Client: The site on this YdhG-like domain-containing protein from the Terrabacteria group mixes aromatic and aliphatic side chains with polar and charged ones. How can a minibinder cover the greasy parts while satisfying the polar groups it shields from water?

Target: MATKSKNDSAAVEAYLATLPQNEQDALESLRRLIKETVPQVEERISYGTTVMFSLGHDLVGFVSQKKHLSFFTASPKLAAAMKDEITKTHKVSGATIHFTPDNPLPTPLVEKIIKARLSENKASRRLNNGLEA

Starting binder: GPFGFFSDDDDDVNEDIAMDHIRDVLEDGDVEEIIKLLESIRNRRLLIKVLRIMDYAFRKYGRSSLSKRDRRKLYRQIKRLIKKAQ

In silico complex, binder last:
């Protein structure tokens, strides 16, 4: 049975187009990296102006805020586990990493977070399936 | 099953990301940024969860940059939004 896709790249592009050019460039680079890391990922605008990426389940997201850009790991546990690595270059607030166009997130860091999130979602699904057996 | 392929109450909202974003904006943001975010949320259940986050952030930490007047304004706004939501 096919499920309904929530992918809406046009809405994401429209959102990005509302931002100052430097933020637009920074978030487009991050968006591209996410899509390259997970080629099947779906993207949409969620509550207000948050850009959400999902593959079956929500993975990561980002948004422009007044004082910075934010990358959402969607996992307080993961952010805590990676805190020492992240704080070498960026501020962590809960499950969120702050960045700016002048201090973008390193490619290896983003890839590592996405892969960990995929692993977390996969483990959660196995646990749920085991409970039904 | 044949009905409710997608629960329609959470189609546009990721609760974990919403909670992270709201907490982050409550710590750093101004009142207008927070109000704009709240107004974008149509899901009543999520708005109630946001109210709980606001209670935690404003009462436990005492570190919000928002004045008591602004916090009261936010409580009024979210309660109105909850009443208006489905």
């Amino acid at each position: 049975m096919a499920t309904k896709s929530k992918n809406d790249s046009a809405a994401v592009e429209a959102y990005l187009a509302t931002l100052p050019q430097n933020e637009q460039d920074a978030l487009e680079s991050l968006r591209r990296l996410i899509k390259e890391t997970v080629p099947q990922v779906e993207e949409r605008i969620s509550y207000g102006t948050t850009v959400m990426f999902s593959l079956g389940h929500d993975l990561v997201g980002f948004v422009s805020q007044k004082k910075h850009l934010s990358f959402f790991t969607a996992s307080p546990k993961l952010a805590a586990a990676m805190k020492d690595e992240i704080t070498k270059t960026h501020k962590v607030s809960g499950a969120t990493i702050h960045f700016t166009p002048d201090n973008p997130l390193p490619t290896p860091l983003v890839e590592k977070i996405i892969k960990a999130r995929l692993s977390e979602n996969k483990a959660s699904r196995r646990l749920n399936n085991g409970l039904e057996a | 099953g044949p009905f409710g392929f997608f629960s329609d109450d959470d189609d546009d909202v990721n609760e974990d990301i919403a909670m992270d974003h709201i907490r982050d904006v409550l710590e750093d943001g101004d009142v207008e940024e927070i109000i704009k975010l709240l107004e974008s949320i149509r899901n009543r259940r999520l708005l109630i969860k946001v109210l709980r986050i606001m209670d935690y952030a404003f009462r436990k930490y005492g570190r919000s940059s928002l004045s008591k007047r602004d916090r009261r304004k936010l409580y009024r706004q979210i309660k109105r939004l909850i009443k208006k939501a489905q």

Consultant: Initially, binder helix 1 lies against the target's strands and loops, with further contacts from helix 2. Every structure and outcome here is a computed prediction, untested by experiment. Each design is made from, and compared with, the best so far: the incumbent.

Client: What does N14->H + S40->Q do?

Consultant: It is predicted to impair binding severely. In helix 1, N14 touches target M52 and hydrogen-bonds to target D58; in helix 2, S40 bonds to the backbone of target G48. The larger replacements may not fit these short links, and no reliable pose emerges.

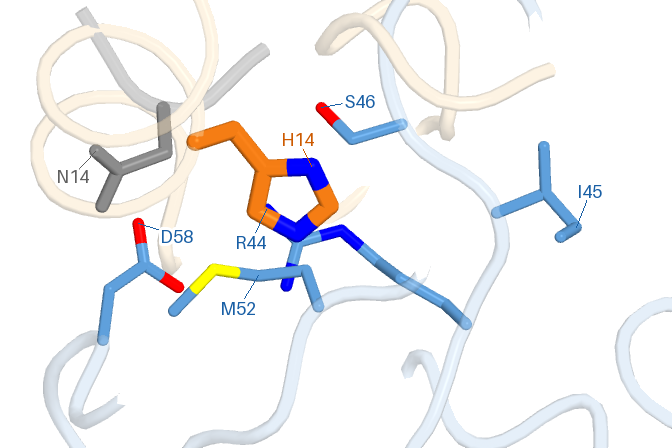
N14->H overlaid on the earlier pose near target M52 and D58, with the old side chain gray, the new orange and target residues blue. Dashes in these pictures mark polar contacts in a single prediction; the description keeps to bonds found in a majority of the models.

Client: And I17->W + R23->T?

Consultant: This comes out far behind in the prediction, with no dependable placement. Binder I17 nestles against target M52, F72 and A74, whereas R23 has no stable contact, so the bulky indole is the likelier culprit.

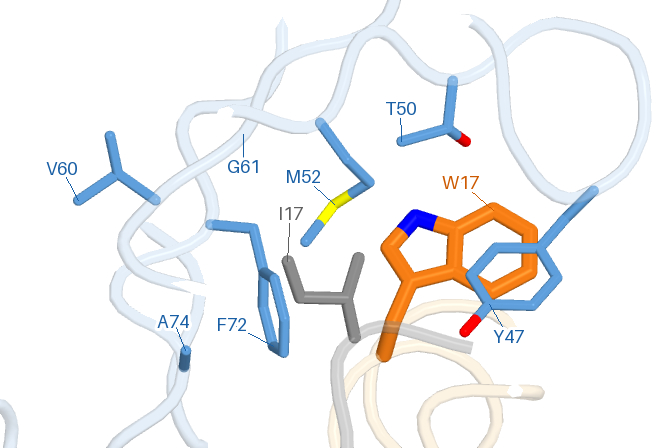
I17->W beside target Y47, M52, F72 and A74.

Client: What about F6->H + I17->T?

Consultant: It is expected to hurt badly, leaving the docking uncertain. The binder's loop residue F6 only grazes target T3. Threonine at 17 puts a hydroxyl into a hydrophobic patch, probably a poor exchange.

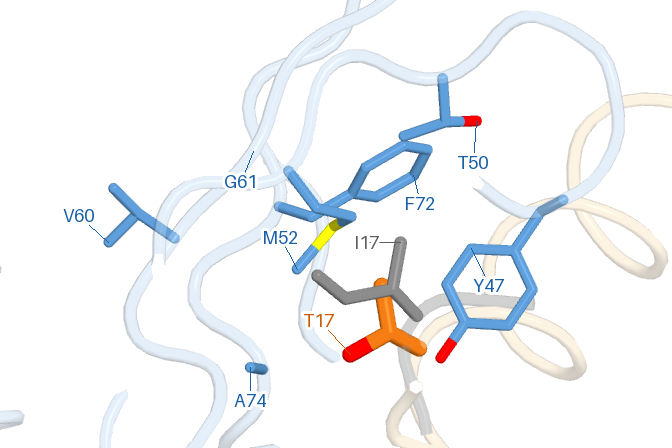
I17->T beside target M52, F72 and A74.

Client: How does G4->S + V25->F fare?

Consultant: It is predicted to improve binding and becomes the incumbent. Position 4 has no steady partner either way. V25 in helix 1 merely brushes target Q65, while phenylalanine rests against both Q65 and target F72, suggesting that the ring fills spare room. The binder shifts, and its I17 trades packing against target F72 for Y47.

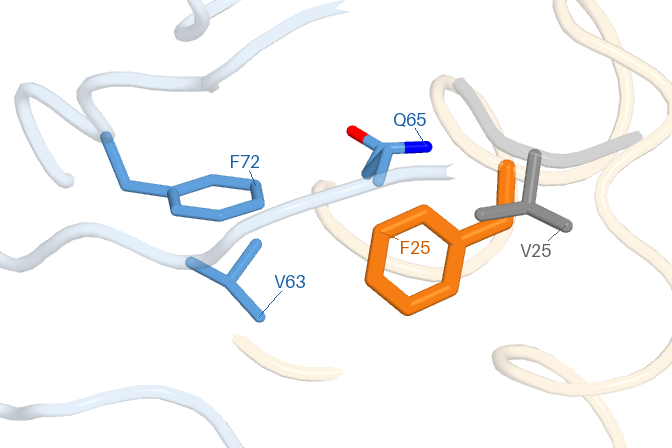
V25->F near target V63, Q65 and F72.

Client: Then D28->S + L37->M?

Consultant: The pair is predicted to be deleterious. D28 in helix 1 hydrogen-bonds to target Q65 and H68, and L37 in helix 2 leans on target Y47. The pose moves, and neither replacement holds a contact; serine may simply be too short.

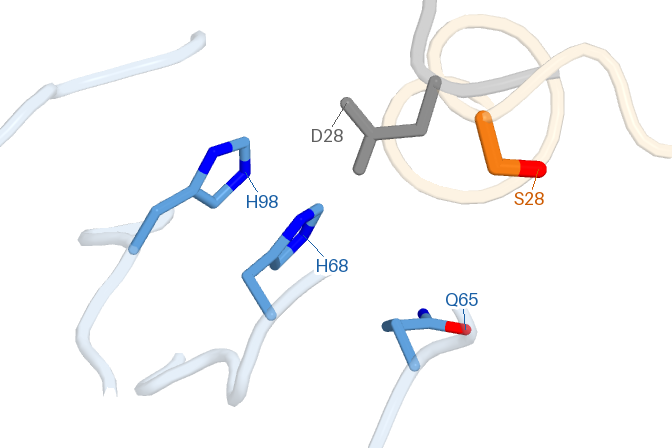
D28->S near target Q65, H68 and H98.

Client: What of V13->E + L37->M?

Consultant: It comes out behind in the prediction. Binder V13 and L37 both lie against target Y47. In the shifted pose, glutamate only skims target H57, and methionine hardly reaches Y47. Uncovering the tyrosine plausibly explains the loss.

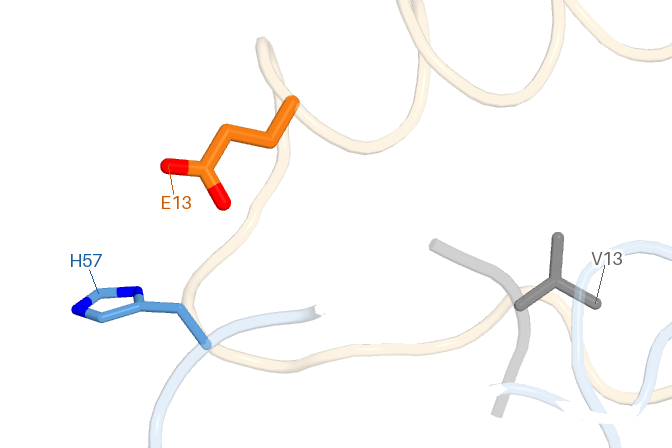
V13->E near target H57, with the old binder overlaid on the new pose.

Client: And D28->E + L37->S?

Consultant: Binding is predicted to be greatly impaired, and no trustworthy pose remains. Glutamate keeps the charge but may overshoot target Q65 and H68, while serine offers target Y47 little nonpolar surface.

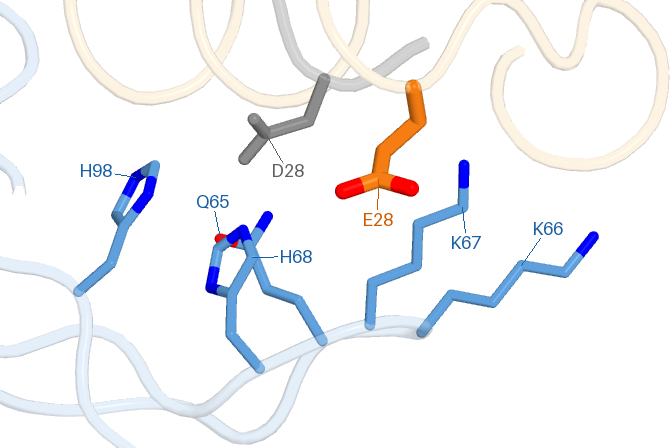
D28->E near target Q65 and H68.

Client: How about D12->E + I17->V?

Consultant: That is expected to hurt. In the binder's opening loop, E12 adds salt bridges to target K6 and R44. However, V17 keeps target Y47 and A74 while losing D58, and binder E27 loses its bridge to target K91. Exposed ion pairs may not repay those losses.

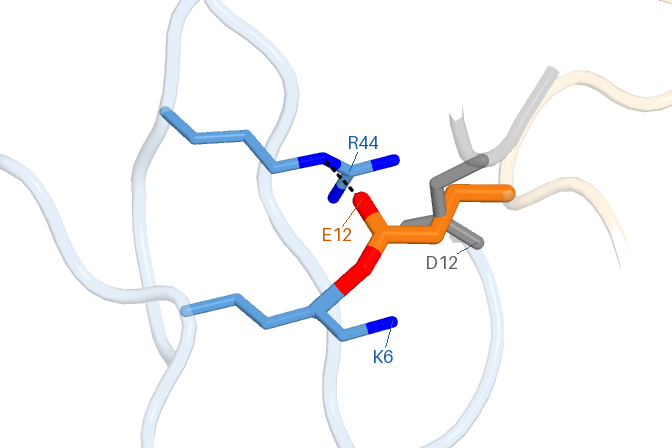
D12->E beside target K6 and R44.

Client: What happens with N14->D + D20->M?

Consultant: This design comes out ahead in the prediction, and both swaps carry forward. Position 14 keeps its backbone hydrogen bond to target Y47. Midway along helix 1, D20 touches target A95, whereas methionine reaches target F72, A74 and P76. A flexible nonpolar chain probably suits that patch better than a carboxylate, though its effect is not isolated. Binder I17 also regains target F72.

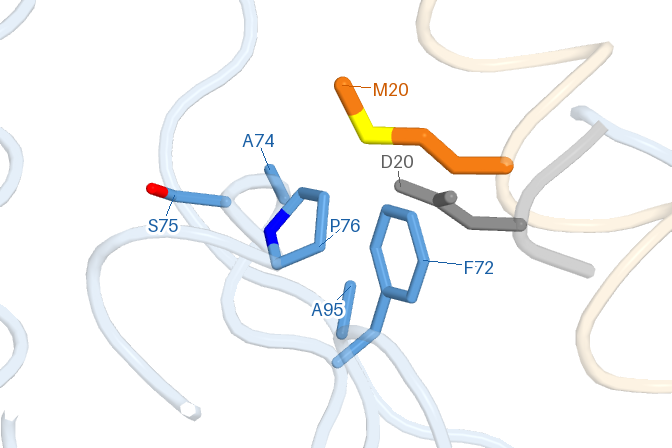
D20->M among target F72, A74, P76 and A95.

Client: And D24->N + D28->A?

Consultant: It is predicted to be strongly deleterious. Binder D24 hydrogen-bonds to target T96 and the A95 backbone, and D28 to target Q65. Both charges vanish and alanine's side chain cannot hydrogen-bond, which may be why the binder finds no settled position.

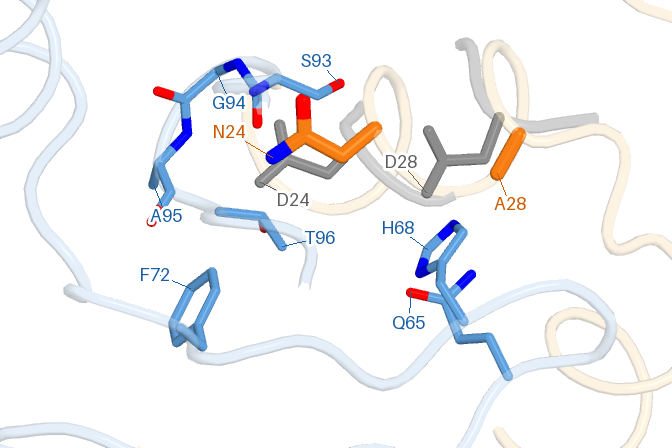
D24->N + D28->A overlaid on the earlier pose near target Q65, A95 and T96.

Client: What about D28->H + D30->Y?

Consultant: The prediction puts it far behind, without a credible pose. D28 and the loop residue D30 both hydrogen-bond to target Q65, an arrangement two rings probably cannot reproduce.

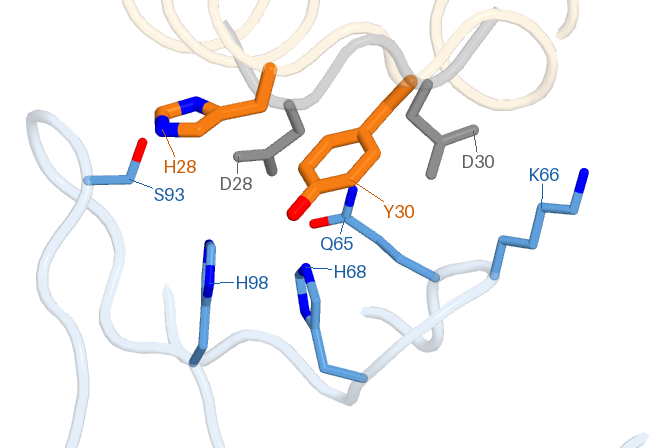
D28->H + D30->Y overlaid on the earlier pose near target Q65 and K66.

Client: And V13->A + D30->P?

Consultant: These swaps are expected to hurt greatly, and the placement becomes unreliable. Alanine would cover less of target Y47, while proline would forfeit the side-chain bond to target Q65 and might distort the loop.

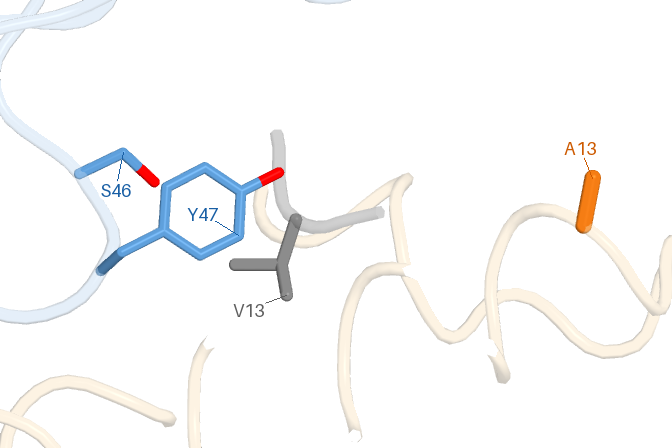
V13->A overlaid on the earlier pose near target S46 and Y47.

Client: How does D28->N + E33->R do?

Consultant: It is predicted to impair binding sharply, with no clear docking. E33 in helix 2 hydrogen-bonds to target T49, and arginine replaces an acceptor with a longer, positive donor. Asparagine could in principle still bond to target Q65, but the blame cannot be divided.

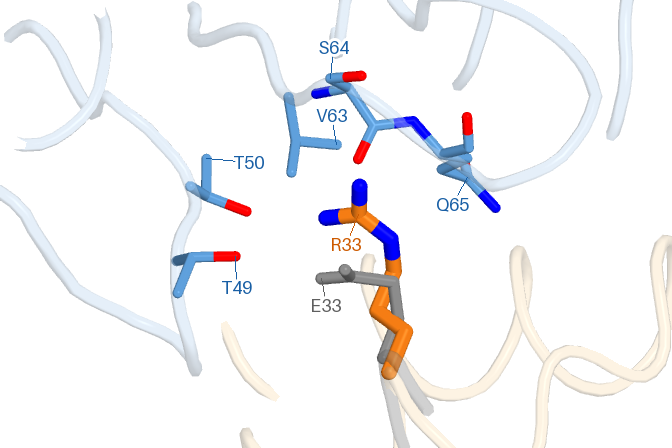
E33->R overlaid on the earlier pose near target T49 and Q65.

Client: What of D30->G + L37->Q?

Consultant: It falls far behind in the prediction and lacks a convincing pose. Glycine removes the carboxylate facing target Q65 and may loosen the loop; glutamine brings a polar amide where leucine meets target Y47.

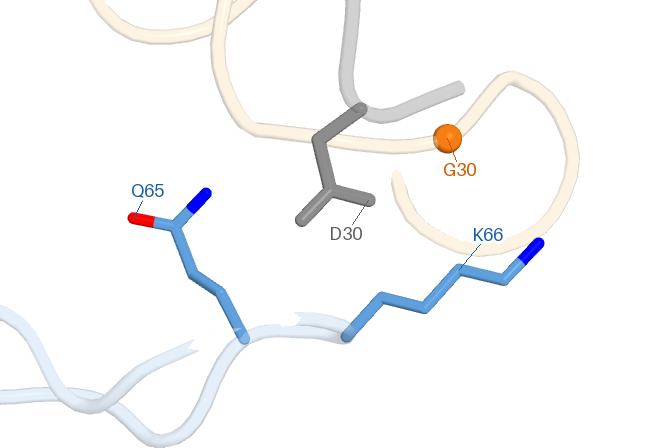
D30->G overlaid on the earlier pose near target Q65 and K66.

Client: And F25->I + E27->A?

Consultant: This is predicted to be highly deleterious. Binder F25 covers target V63 and Q65, but isoleucine scarcely reaches Q65. Alanine drops E27's hydrogen bond to target S93. Binder D28 and D30 also let go of Q65, so the ring may help seat its polar neighbors.

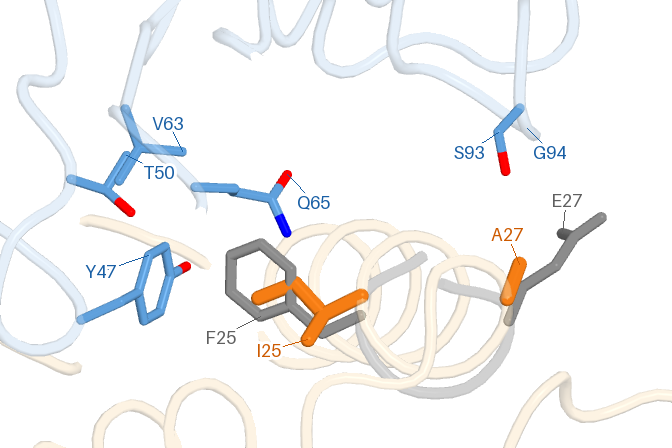
F25->I + E27->A near target V63, Q65 and S93.

Client: What does D11->K + I17->Y give?

Consultant: It is expected to hurt substantially. Tyrosine keeps isoleucine's partners and adds target D58 and a hydrogen bond to target R117. Yet binder positions 11 and 12 lose target K6, and V13 loses target Y47. Lysine may repel K6, or the ring may crowd the site.

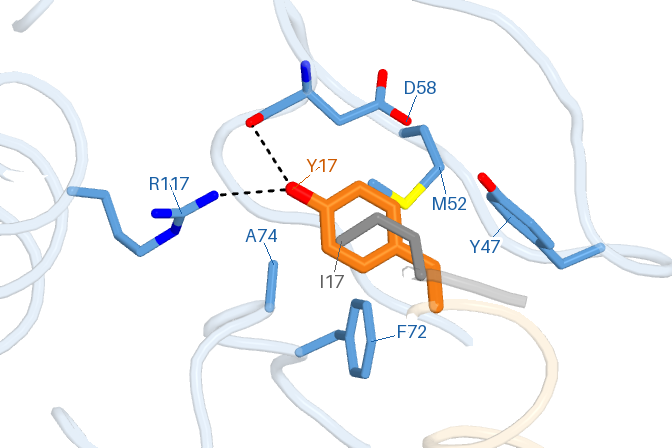
I17->Y among target Y47, D58, F72 and R117.

Client: And V13->E + I22->L?

Consultant: It is predicted to be beneficial and takes over as incumbent. Position 22 has no stable target contact before or after. E13 leaves target Y47 for a salt bridge to target K4 and hydrogen bonds to target H57 and the D58 backbone, despite D58's nearby negative charge. Since V13->E falls behind alongside L37->M, its value seems to depend on context, perhaps on L37 still covering Y47.

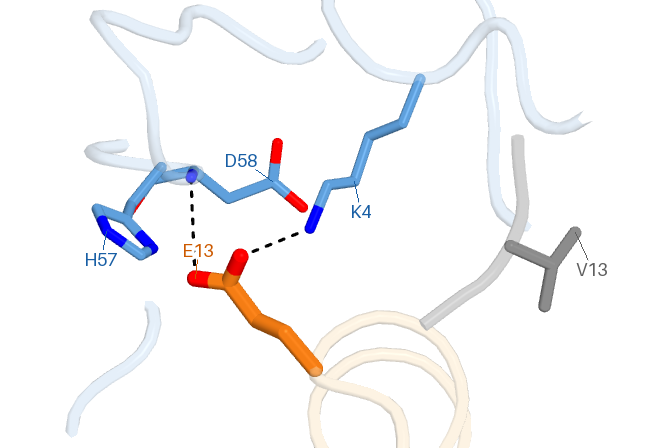
V13->E near target K4, H57 and D58, with the old binder overlaid on the new pose.

Client: Which design is best overall?

Consultant: That one, carrying G4->S + V13->E + N14->D + D20->M + I22->L + V25->F. It comes out far ahead of the start in the prediction, with a confidently modelled interface.

Its sequence: GPFSFFSDDDDDEDEDIAMMHLRDFLEDGDVEEIIKLLESIRNRRLLIKVLRIMDYAFRKYGRSSLSKRDRRKLYRQIKRLIKKAQ

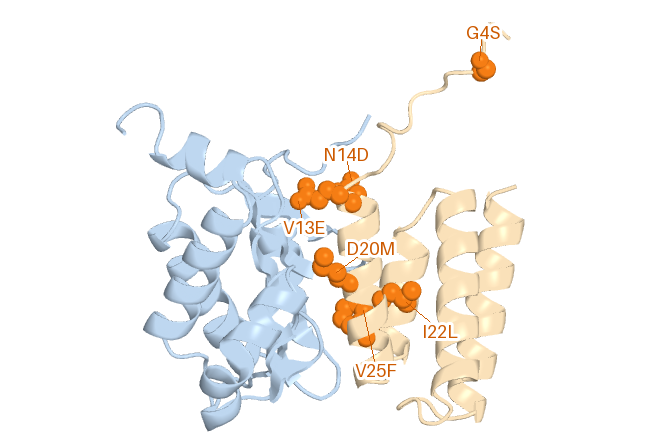
The final complex, with the target pale blue, the binder pale orange and side chains that differ from the start as orange spheres.

Client: So what does this target want?

Consultant: Swaps come in pairs, so individual preferences are inferences. The predictions favor a hydrophobic face on the binder: isoleucine at 17 against target Y47, F72 and A74, methionine at 20 reaching target P76, phenylalanine at 25 over target V63 and Q65, and leucine at 37 on target Y47. Binder H21 sits among them, bonding to target T50, but is never varied.

Around that face they favor acidic hydrogen-bond acceptors: D24 toward target A95 and T96, D28 and D30 toward target Q65, E33 toward target T49 and, with L37 retained, E13 toward target K4 and H57. They disfavor designs that enlarge or shrink residue 17, replace L37, or disturb the aspartates around target Q65, even with similar side chains.